Engineering a nanobody against the hydrogenase regulator HupR1

The starting design was a 113-residue nanobody (VHH) modelled against the hydrogenase transcriptional regulatory protein HupR1 from Planctomycetia, possibly a single domain of that protein.

Target sequence: MTSRILFVDDEGIVLKSLNRALSTTYDITTAYSAEEALGLLADQKFAVIVTDMRMPGGDGMWLIRKASEICSHCQFIVLTGNCDDATRENAMATGKVFAFLNKPCPIELLEEQIEKAIAARMEAYQV

Starting nanobody: QVQLQESGGGLVQAGGSLRLSCAASGNTRRTNPMGWYRQAPGKEREFVAAILGKSGIKYADSVKGRFTISRDNAKNTVYLQMNSLKPEDTAVYYCASATFDYWGQGTQVTVSS

Folding the sequences together gives this model.
């Protein structure tokens, strides 16, 4: 039995790498854009959403804000290569971002943050 | 689709013990992690315990040291061993998946003084 994770990144190489590294641990779904991810979220539930910030069209901030309208318990991990301090601060201020991680990220660190995000989601249900 | 079924509730004297079971069937990939929640009359449903995938067990402060969560993967069943029961533990106990998509129907636990 495995937790269901959504990875969002416009770079297929990144998605293939993450899927290859983590699919034995998690039930992984991938999306190439924020818009595709939002469509999946309207139809399916995920324990954690791991998203890049910089994507063509809607960016990671747009996704976090839109997903929060349809998923009150959604937890986000941001995994991005280039991000200024203001963007990081704005993302964290949403209260929906459990962790903000830089690429490249050791797979063990990503797994640790995913497990912590899931635990926090389950403990916070009644608040 | 997943079905969750709780069992093992009942009436017990304070200080007694009960063991709850949550059996999962169907697409059980969506039932890990699993958690126990409870709802007393007139109160909101609250977290009791969770068992995570490869590691980690979490308990509400009010049950630490008295309750033990465990899992039998062969049976797709999660257990809650409840010891040293108190009247304030009286509630309907539910199991749920981490996404909160799947809930059991609940099992009544009544602890008499």
């Amino acid at each position: 039995m495995t937790s269901r994770i959504l990875f969002v990144d416009d770079e297929g190489i990144v998605l293939k790498s993450l899927n290859r590294a983590l699919s034995t641990t998690y039930d992984i779904t991938t999306a190439y854009s924020a818009e595709e991810a939002l469509g999946l979220l309207a139809d399916q539930k995920f324990a954690v959403i791991v998203t890049d910030m910089r994507m063509p069209g809607g960016d990671g901030m747009w996704l976090i804000r839109k997903a929060s309208e349809i998923c009150s318990h959604c937890q986000f991990i941001v995994l991005t290569g280039n991000c200024d301090d203001a963007t990081r601060e704005n993302a964290m201020a949403t209260g929906k971002v459990f962790a903000f991680l830089n690429k490249p990220c050791p797979i063990e660190l990503l797994e640790e943050q995913i497990e912590k995000a899931i635990a926090a989601r389950m403990e916070a249900y009644q608040v | 689709q997943v079905q969750l079924q709780e069992s093992g509730g009942g009436l017990v004297q304070a200080g007694g013990s009960l063991r709850l079971s949550c059996a999962a069937s169907g697409n059980t990939r969506r039932t890990n992690p699993m958690g126990w929640y409870r709802q007393a009359p007139g109160k909101e449903r609250e977290f009791v315990a969770a068992i995570l995938g490869k590691s980690g067990i979490k308990y509400a402060d009010s049950v630490k040291g008295r309750f033990t969560i465990s899992r039998d993967n062969a049976k797709n069943t999660v257990y809650l061993q409840m010891n040293s029961l108190k009247p304030e533990d009286t509630a309907v106990y539910y199991c749920a998946s981490a996404t909160f998509d799947y809930w059991g129907q609940g099992t009544q636990v009544t602890v008499s003084s």

Residues are numbered sequentially along each chain, without an antibody numbering scheme. Every structure and binding outcome described here was predicted by computation, and none was measured.

The nanobody sat mainly against the target's C-terminal helix and tail. In CDR1, N32 met the target's N-terminal M1 and T2, while P33 lay on I118. CDR2 residues A50, L52 and K58 covered target A119, M122 and E123, and CDR3 reached target K45, F46, A47, R121, M122 and Y125. The framework also took part, with F47 on target M122 and E123, and Y37, R45 and W103 around target Y125.

A script chose the changes. Each mutant was made from, and compared with, the best design up to that point, called the parent.

1. The first mutant carried K54L in CDR2, where the lysine had made no lasting contact with the target. The predicted verdict on binding was an improvement, and this mutant became the parent. L54 lay against target T25, E111 and E115, and its backbone formed a hydrogen bond to E115. Glutamate has a nonpolar stem beneath its charged tip, so these residues probably offered leucine a better seat than their charge would suggest.

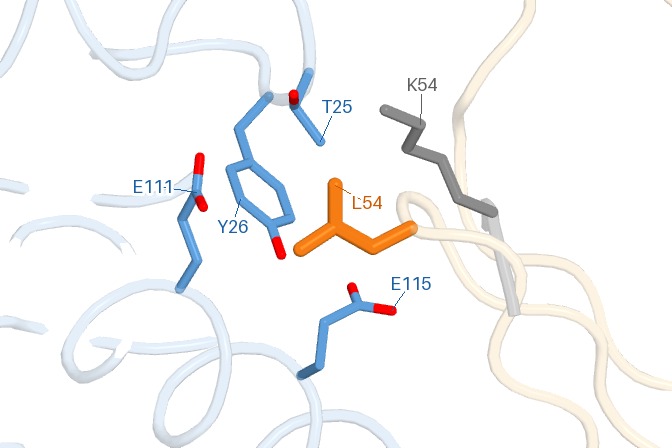
K54L beside target T25, Y26, E111 and E115, with the old side chain gray, the new one orange and target residues blue. Here and below, any dashes link polar atoms that lie close in one sampled model; the text follows the consensus of the predictions, so the two can differ.

2. S97R and F100V were made together in CDR3. S97 had no consistent partner, whereas F100 rested on target R121 and Y125. According to the structural model, the pair greatly decreased binding, and the parent was kept. The mutant could not be placed reliably on the target. Loss of the aromatic ring or crowding by the arginine could have been responsible, but the two were not separated.

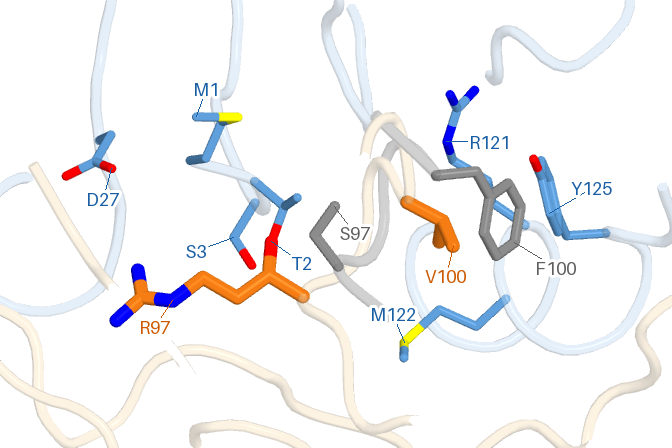
S97R and F100V with target M1, T2, S3, D27, R121, M122 and Y125.

3. A50W put the largest side chain in place of a CDR2 alanine that touched target M122. In complex with the target, this was predicted to be a strongly affinity-reducing change, and it was discarded. No dependable binding arrangement emerged. With M122 already close enough to meet a methyl group, there was probably no room for an indole ring.

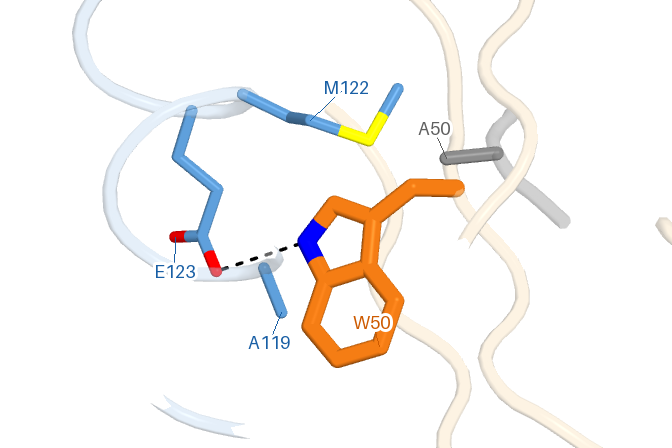
A50W with target A119, M122 and E123.

4. R29F and G35F added aromatic rings to CDR1. R29 had formed a hydrogen bond to the backbone of target S23 and touched D27, while G35 only grazed target M122. Predicted affinity after these changes was sharply reduced, and neither was retained. The model gave no trustworthy position for this mutant. A ring replacing glycine so near M122 may have obstructed the interface, although R29F could also have contributed.

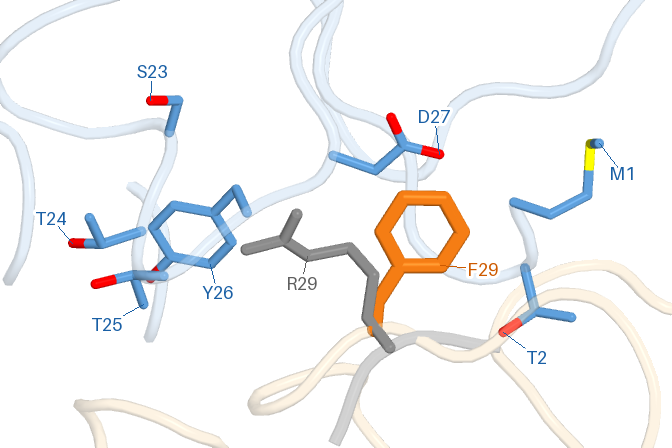
R29F, overlaid on the parent's pose, with target M1, T2 and S23 to D27.

5. G53S added a small side chain in CDR2, where glycine had made a backbone hydrogen bond to target E115. Grafting it onto the parent improved the modelled grip, and the change was carried forward. S53 only brushed target T25, Y26 and E115. Meanwhile, binder R30 took over from R29 in bonding to the backbone of target S23, and also settled against Y26. The serine may have helped by filling a small gap or steadying the loops.

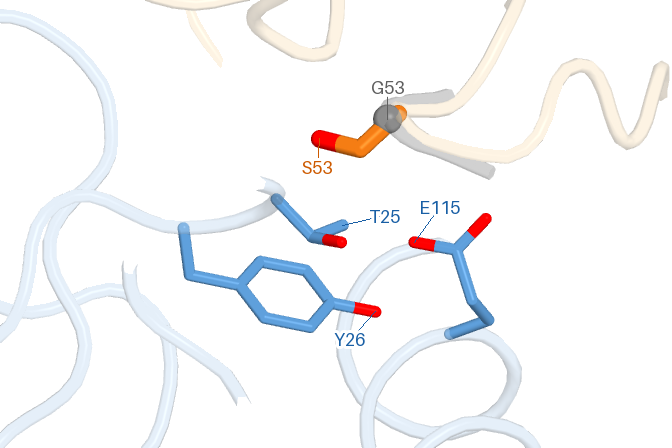
G53S with target T25, Y26 and E115.

6. D101R reversed the charge of a CDR3 aspartate that formed a salt bridge with target K45. Predicted binding placed the mutant far below the parent, which was retained. The salt bridge was gone, R101 lay near the positively charged target R4, and binder R30 lost its contacts with target S23 and Y26. Exchanging an attraction for a repulsion was the likely cause.

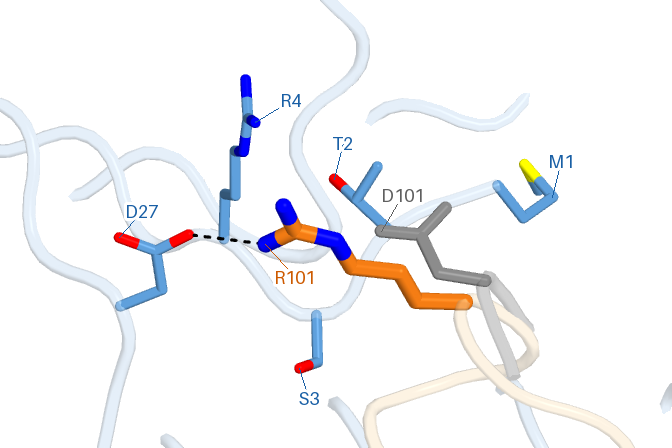
D101R, with the parent overlaid on the mutant's pose, near target M1 to R4 and D27.

7. A98P altered a CDR3 residue that touched target M122 and made a backbone hydrogen bond to R121. The computed verdict was that binding held steady, so the parent stayed. P98 kept the M122 contact but lost the hydrogen bond, consistent with proline's lack of an amide hydrogen. Either that bond contributed little or a stiffer loop made up for it.

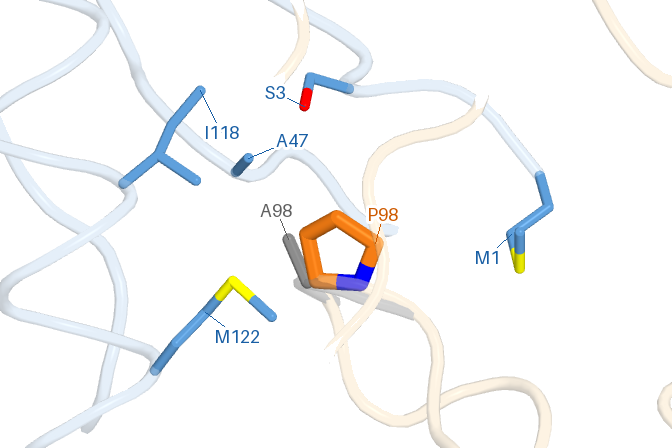
A98P with target M1, S3, A47, I118 and M122.

8. L54A and S55T were combined in CDR2. L54 had spanned target T25, E111 and E115, while S55 made only glancing contact with E115. The model indicated decreased binding, and the pair was dropped. Both new residues touched E115, and A54 kept the backbone hydrogen bond, but it no longer reached T25 or E111. Binder R30 also let go of target S23 and Y26. The shorter side chain at 54 was a plausible cause, though S55T could not be excluded.

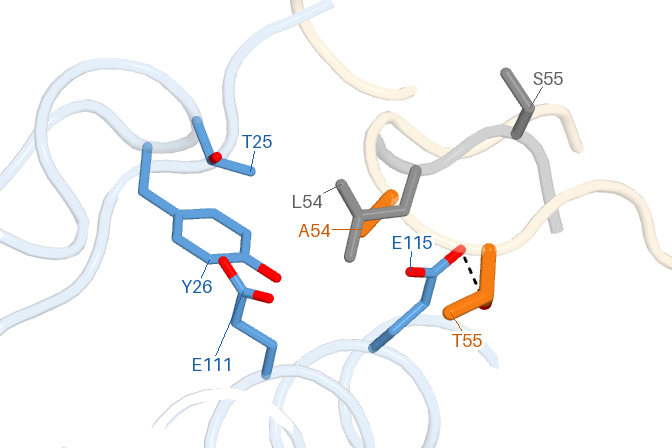
L54A and S55T with target T25, Y26, E111 and E115.

9. The next mutant combined R30F in CDR1 with S53A in CDR2. R30 had bonded to the backbones of target S23 and Y26 and lain against Y26 and D27, while S53 lightly touched target T25, Y26 and E115. The combination was predicted to be affinity-neutral and was not adopted. F30 retained only the D27 contact, while A53 rested on Y26 and made a backbone hydrogen bond to E115. Neither the arginine's bonds nor the serine's hydroxyl appeared essential, although opposing effects could have cancelled.

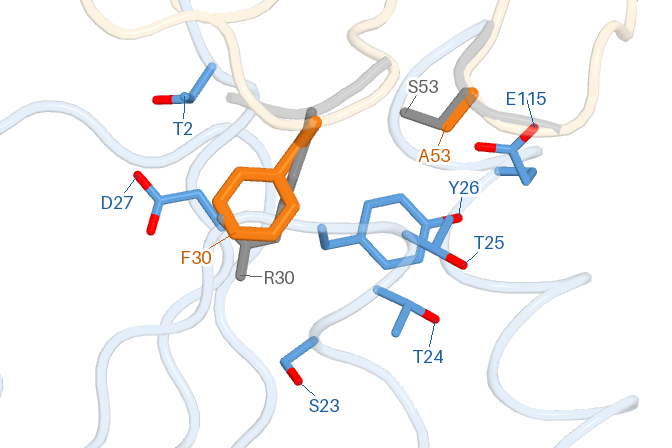
R30F and S53A with target T2, S23 to D27 and E115.

10. K58S in CDR2 was paired with D101E in CDR3. K58 had lain across target A119 and E123, and D101 had formed the salt bridge to target K45. Expected affinity improved, and both changes passed into the new parent. S58 gave up A119 but formed a hydrogen bond to E123. E101 still touched K45, though without a clear salt bridge. A short polar residue may have suited E123 better than a flexible lysine, but the gain could not be assigned to either change alone.

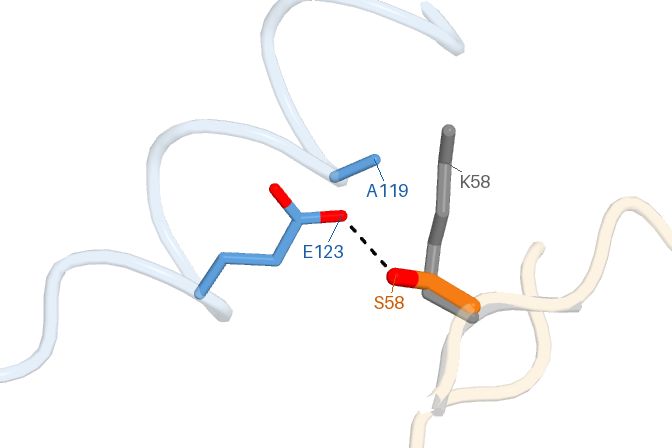
K58S with target A119 and E123.

11. T28V exchanged a hydroxyl for a methyl group at a CDR1 position that just reached target M1. It left the modelled grip essentially unchanged and was set aside. V28 made the same marginal contact, while framework residue E44 lost touch with target V127. Position 28 was probably too peripheral for its polarity to matter.

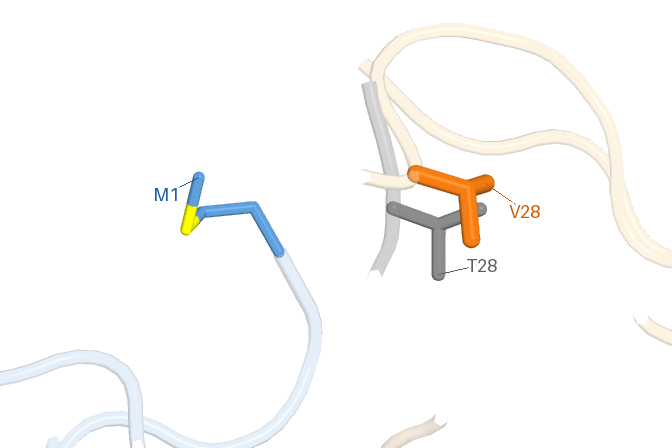
T28V with target M1.

12. M34A shortened a CDR1 methionine that lay against target M1. The prediction put this mutant below the parent, which stood. A34 touched target M122 instead, and other contacts shifted. Binder P33 left target S3 and I118, binder R30 approached the like-charged target R4, and binder R45 replaced E44 against target V127. These scattered effects suggested that bulk at 34 had supported the shape of CDR1.

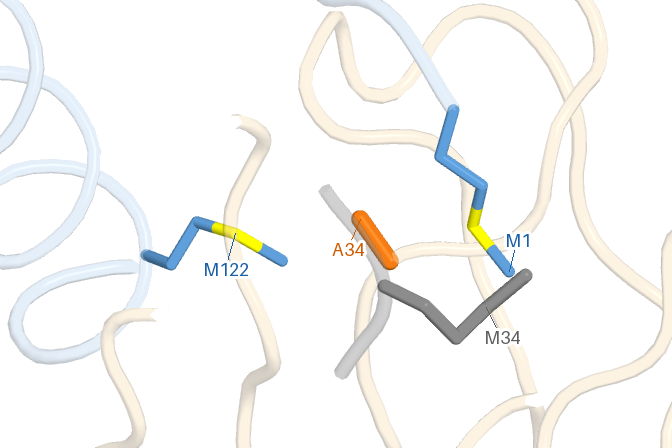
M34A with target M1 and M122.

13. L54F enlarged the CDR2 leucine seated on target T25, E111 and E115. The predicted verdict was much worse binding, so leucine remained. F54 kept those contacts and the backbone hydrogen bond to E115, and it added target Y26. The contacts alone did not explain the loss. A rigid ring may have fitted poorly where a branched aliphatic side chain could settle.

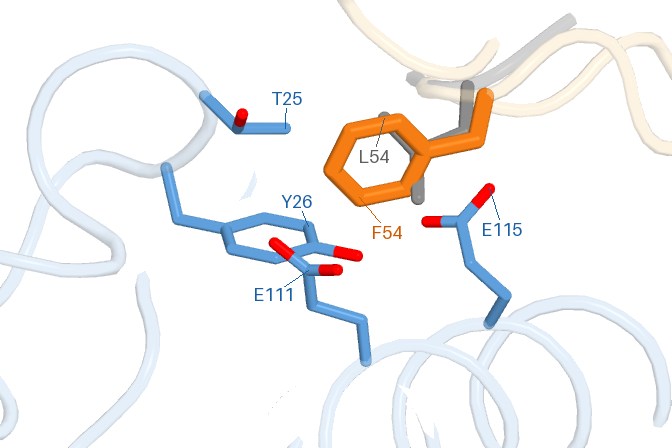
L54F with target T25, Y26, E111 and E115.

14. S53G restored the original glycine. In the current parent, S53 rested on target Y26 and made a backbone hydrogen bond to E115. According to the model, the reversal decreased binding, and serine was kept. G53 preserved the hydrogen bond but lost Y26. Together with the earlier serine and alanine mutants, this suggested that a small side chain was useful here, whether by meeting Y26 or by restraining the loop.

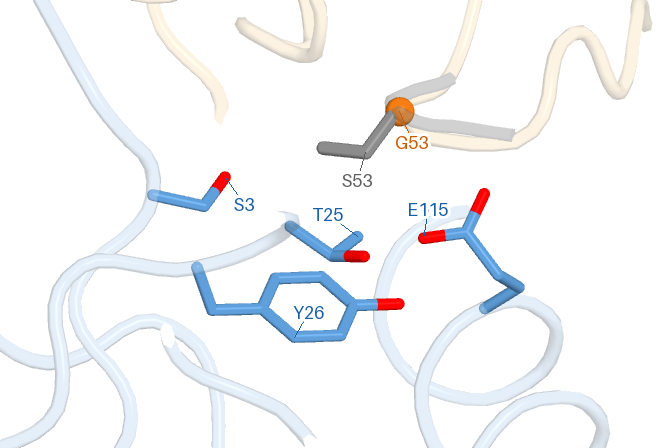
S53G with target S3, T25, Y26 and E115.

15. R29H replaced a CDR1 arginine that by now only skimmed target M1. It was computed to be an affinity-neutral change and was not carried forward. H29 lay against target T25, and binder T31 gained a hydrogen bond to that residue's backbone. This edge of the interface seemed able to rearrange with little net effect.

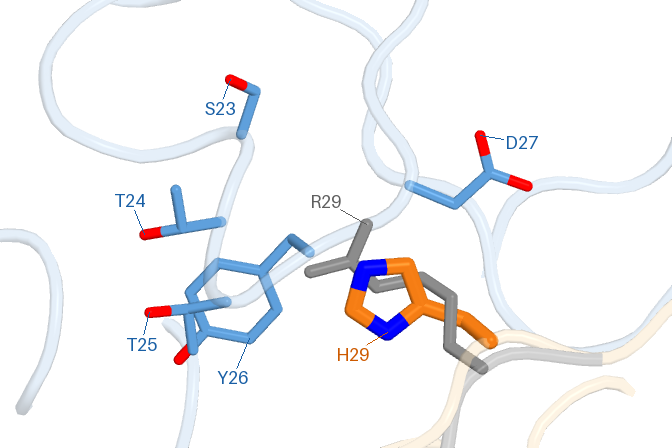
R29H with target S23, T24, T25, Y26 and D27.

16. L52M changed a CDR2 leucine that touched target E115 and A119. Predicted affinity was about the same afterwards, and the parent was retained. M52 kept both partners and extended to target I118 and M122, while binder E44 lost target V127. The wider reach may have been offset by the cost of ordering a more flexible side chain.

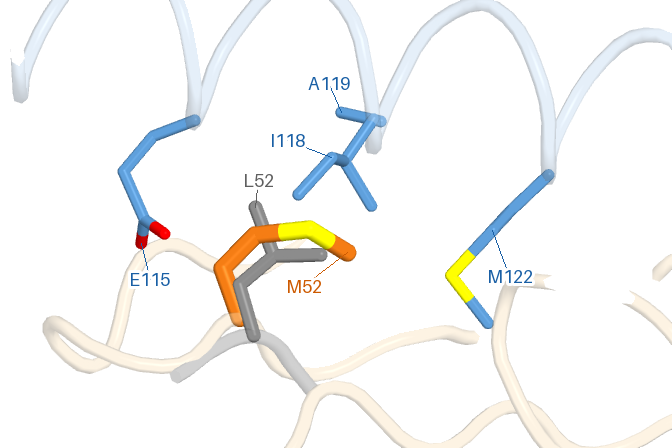
L52M with target E115, I118, A119 and M122.

17. M34L returned to the CDR1 methionine that contacted target M1. Introducing it left the predicted grip much as it was, so methionine stayed. L34 lost M1 and only grazed target M122. Since leucine was tolerated and alanine was not, hydrophobic bulk at this position probably mattered more than the M1 contact itself.

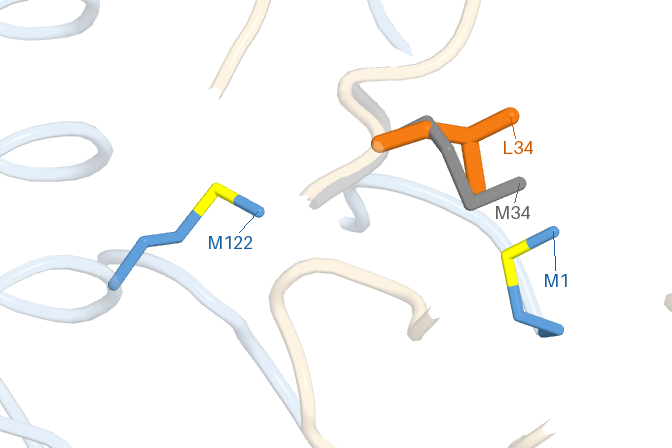
M34L with target M1 and M122.

18. S58Y replaced the CDR2 serine that touched target E123 and formed a hydrogen bond with it. The mutant fell below the parent in predicted binding and was discarded. Y58 lay across target A119 and E123 without that hydrogen bond, much as the original lysine had. A short side chain able to bond to E123 therefore seemed preferable to broader coverage.

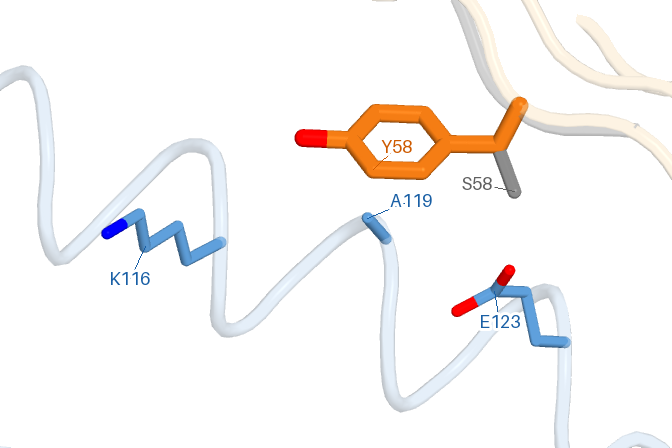
S58Y with target K116, A119 and E123.

19. F100Y added a hydroxyl to the CDR3 ring that rested on target R121, M122 and Y125. The computed verdict was steady binding, and the parent was kept. Y100 retained R121 and Y125, exchanged M122 for H73, and bonded to the backbone of R121. Binder N27 and R29 gained hydrogen bonds to the backbones of target M1 and Y26, respectively, while binder E44 lost target V127. The ring common to both residues probably supplied what this position needed.

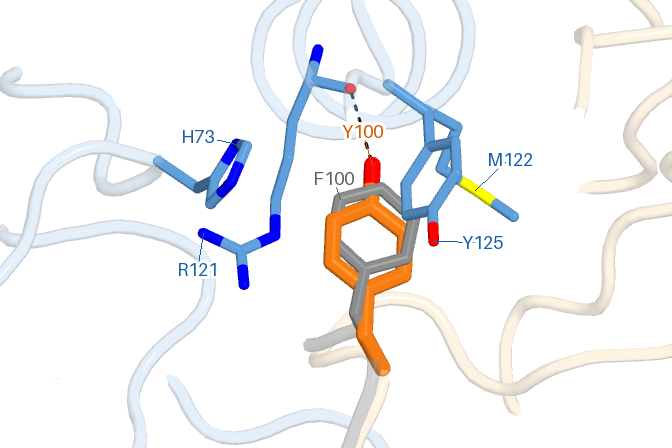
F100Y with target H73, R121, M122 and Y125.

The best design was thus the mutant from step 10, carrying G53S, K54L, K58S and D101E. Its predicted binding was far better than that of the starting nanobody, although confidence in the modelled interface was only moderate.

Final nanobody: QVQLQESGGGLVQAGGSLRLSCAASGNTRRTNPMGWYRQAPGKEREFVAAILSLSGISYADSVKGRFTISRDNAKNTVYLQMNSLKPEDTAVYYCASATFEYWGQGTQVTVSS

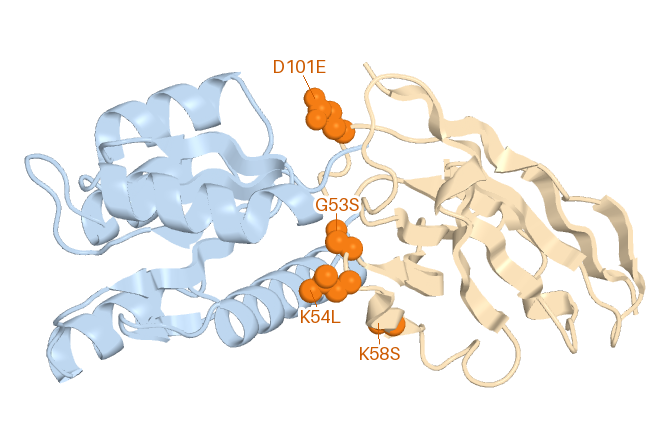
The final complex, with the target pale blue, the nanobody pale orange and the side chains that differ from the start as orange spheres.

The predictions favored a binder that covered the target's C-terminal helix and tail from E111 to Y125. Target M122 was enclosed by binder F47, A50, A98 and F100, and target Y125 by binder Y37, R45, F100 and W103. This core appeared to need a small residue at 50, and it accepted either phenylalanine or tyrosine at 100.

In CDR2, the preferred residues were leucine at 54 against target T25, E111 and E115, a small side chain at 53 beside Y26, and serine at 58 bonded to E123. Leucine or methionine served at 52. Elsewhere, the models favored an acidic residue at 101 near target K45 and a sizeable aliphatic residue at 34, while positions 28 and 29 tolerated the single changes tried.

The predictions argued against aromatic rings at 50, 54 and 58, positive charge at 101, glycine at 53 and alanine at 34. The pairs S97R with F100V, R29F with G35F, and L54A with S55T were also disfavored, though their members were not tested singly. Throughout, suitable size and charge were better guides to predicted binding than a wider spread of contacts.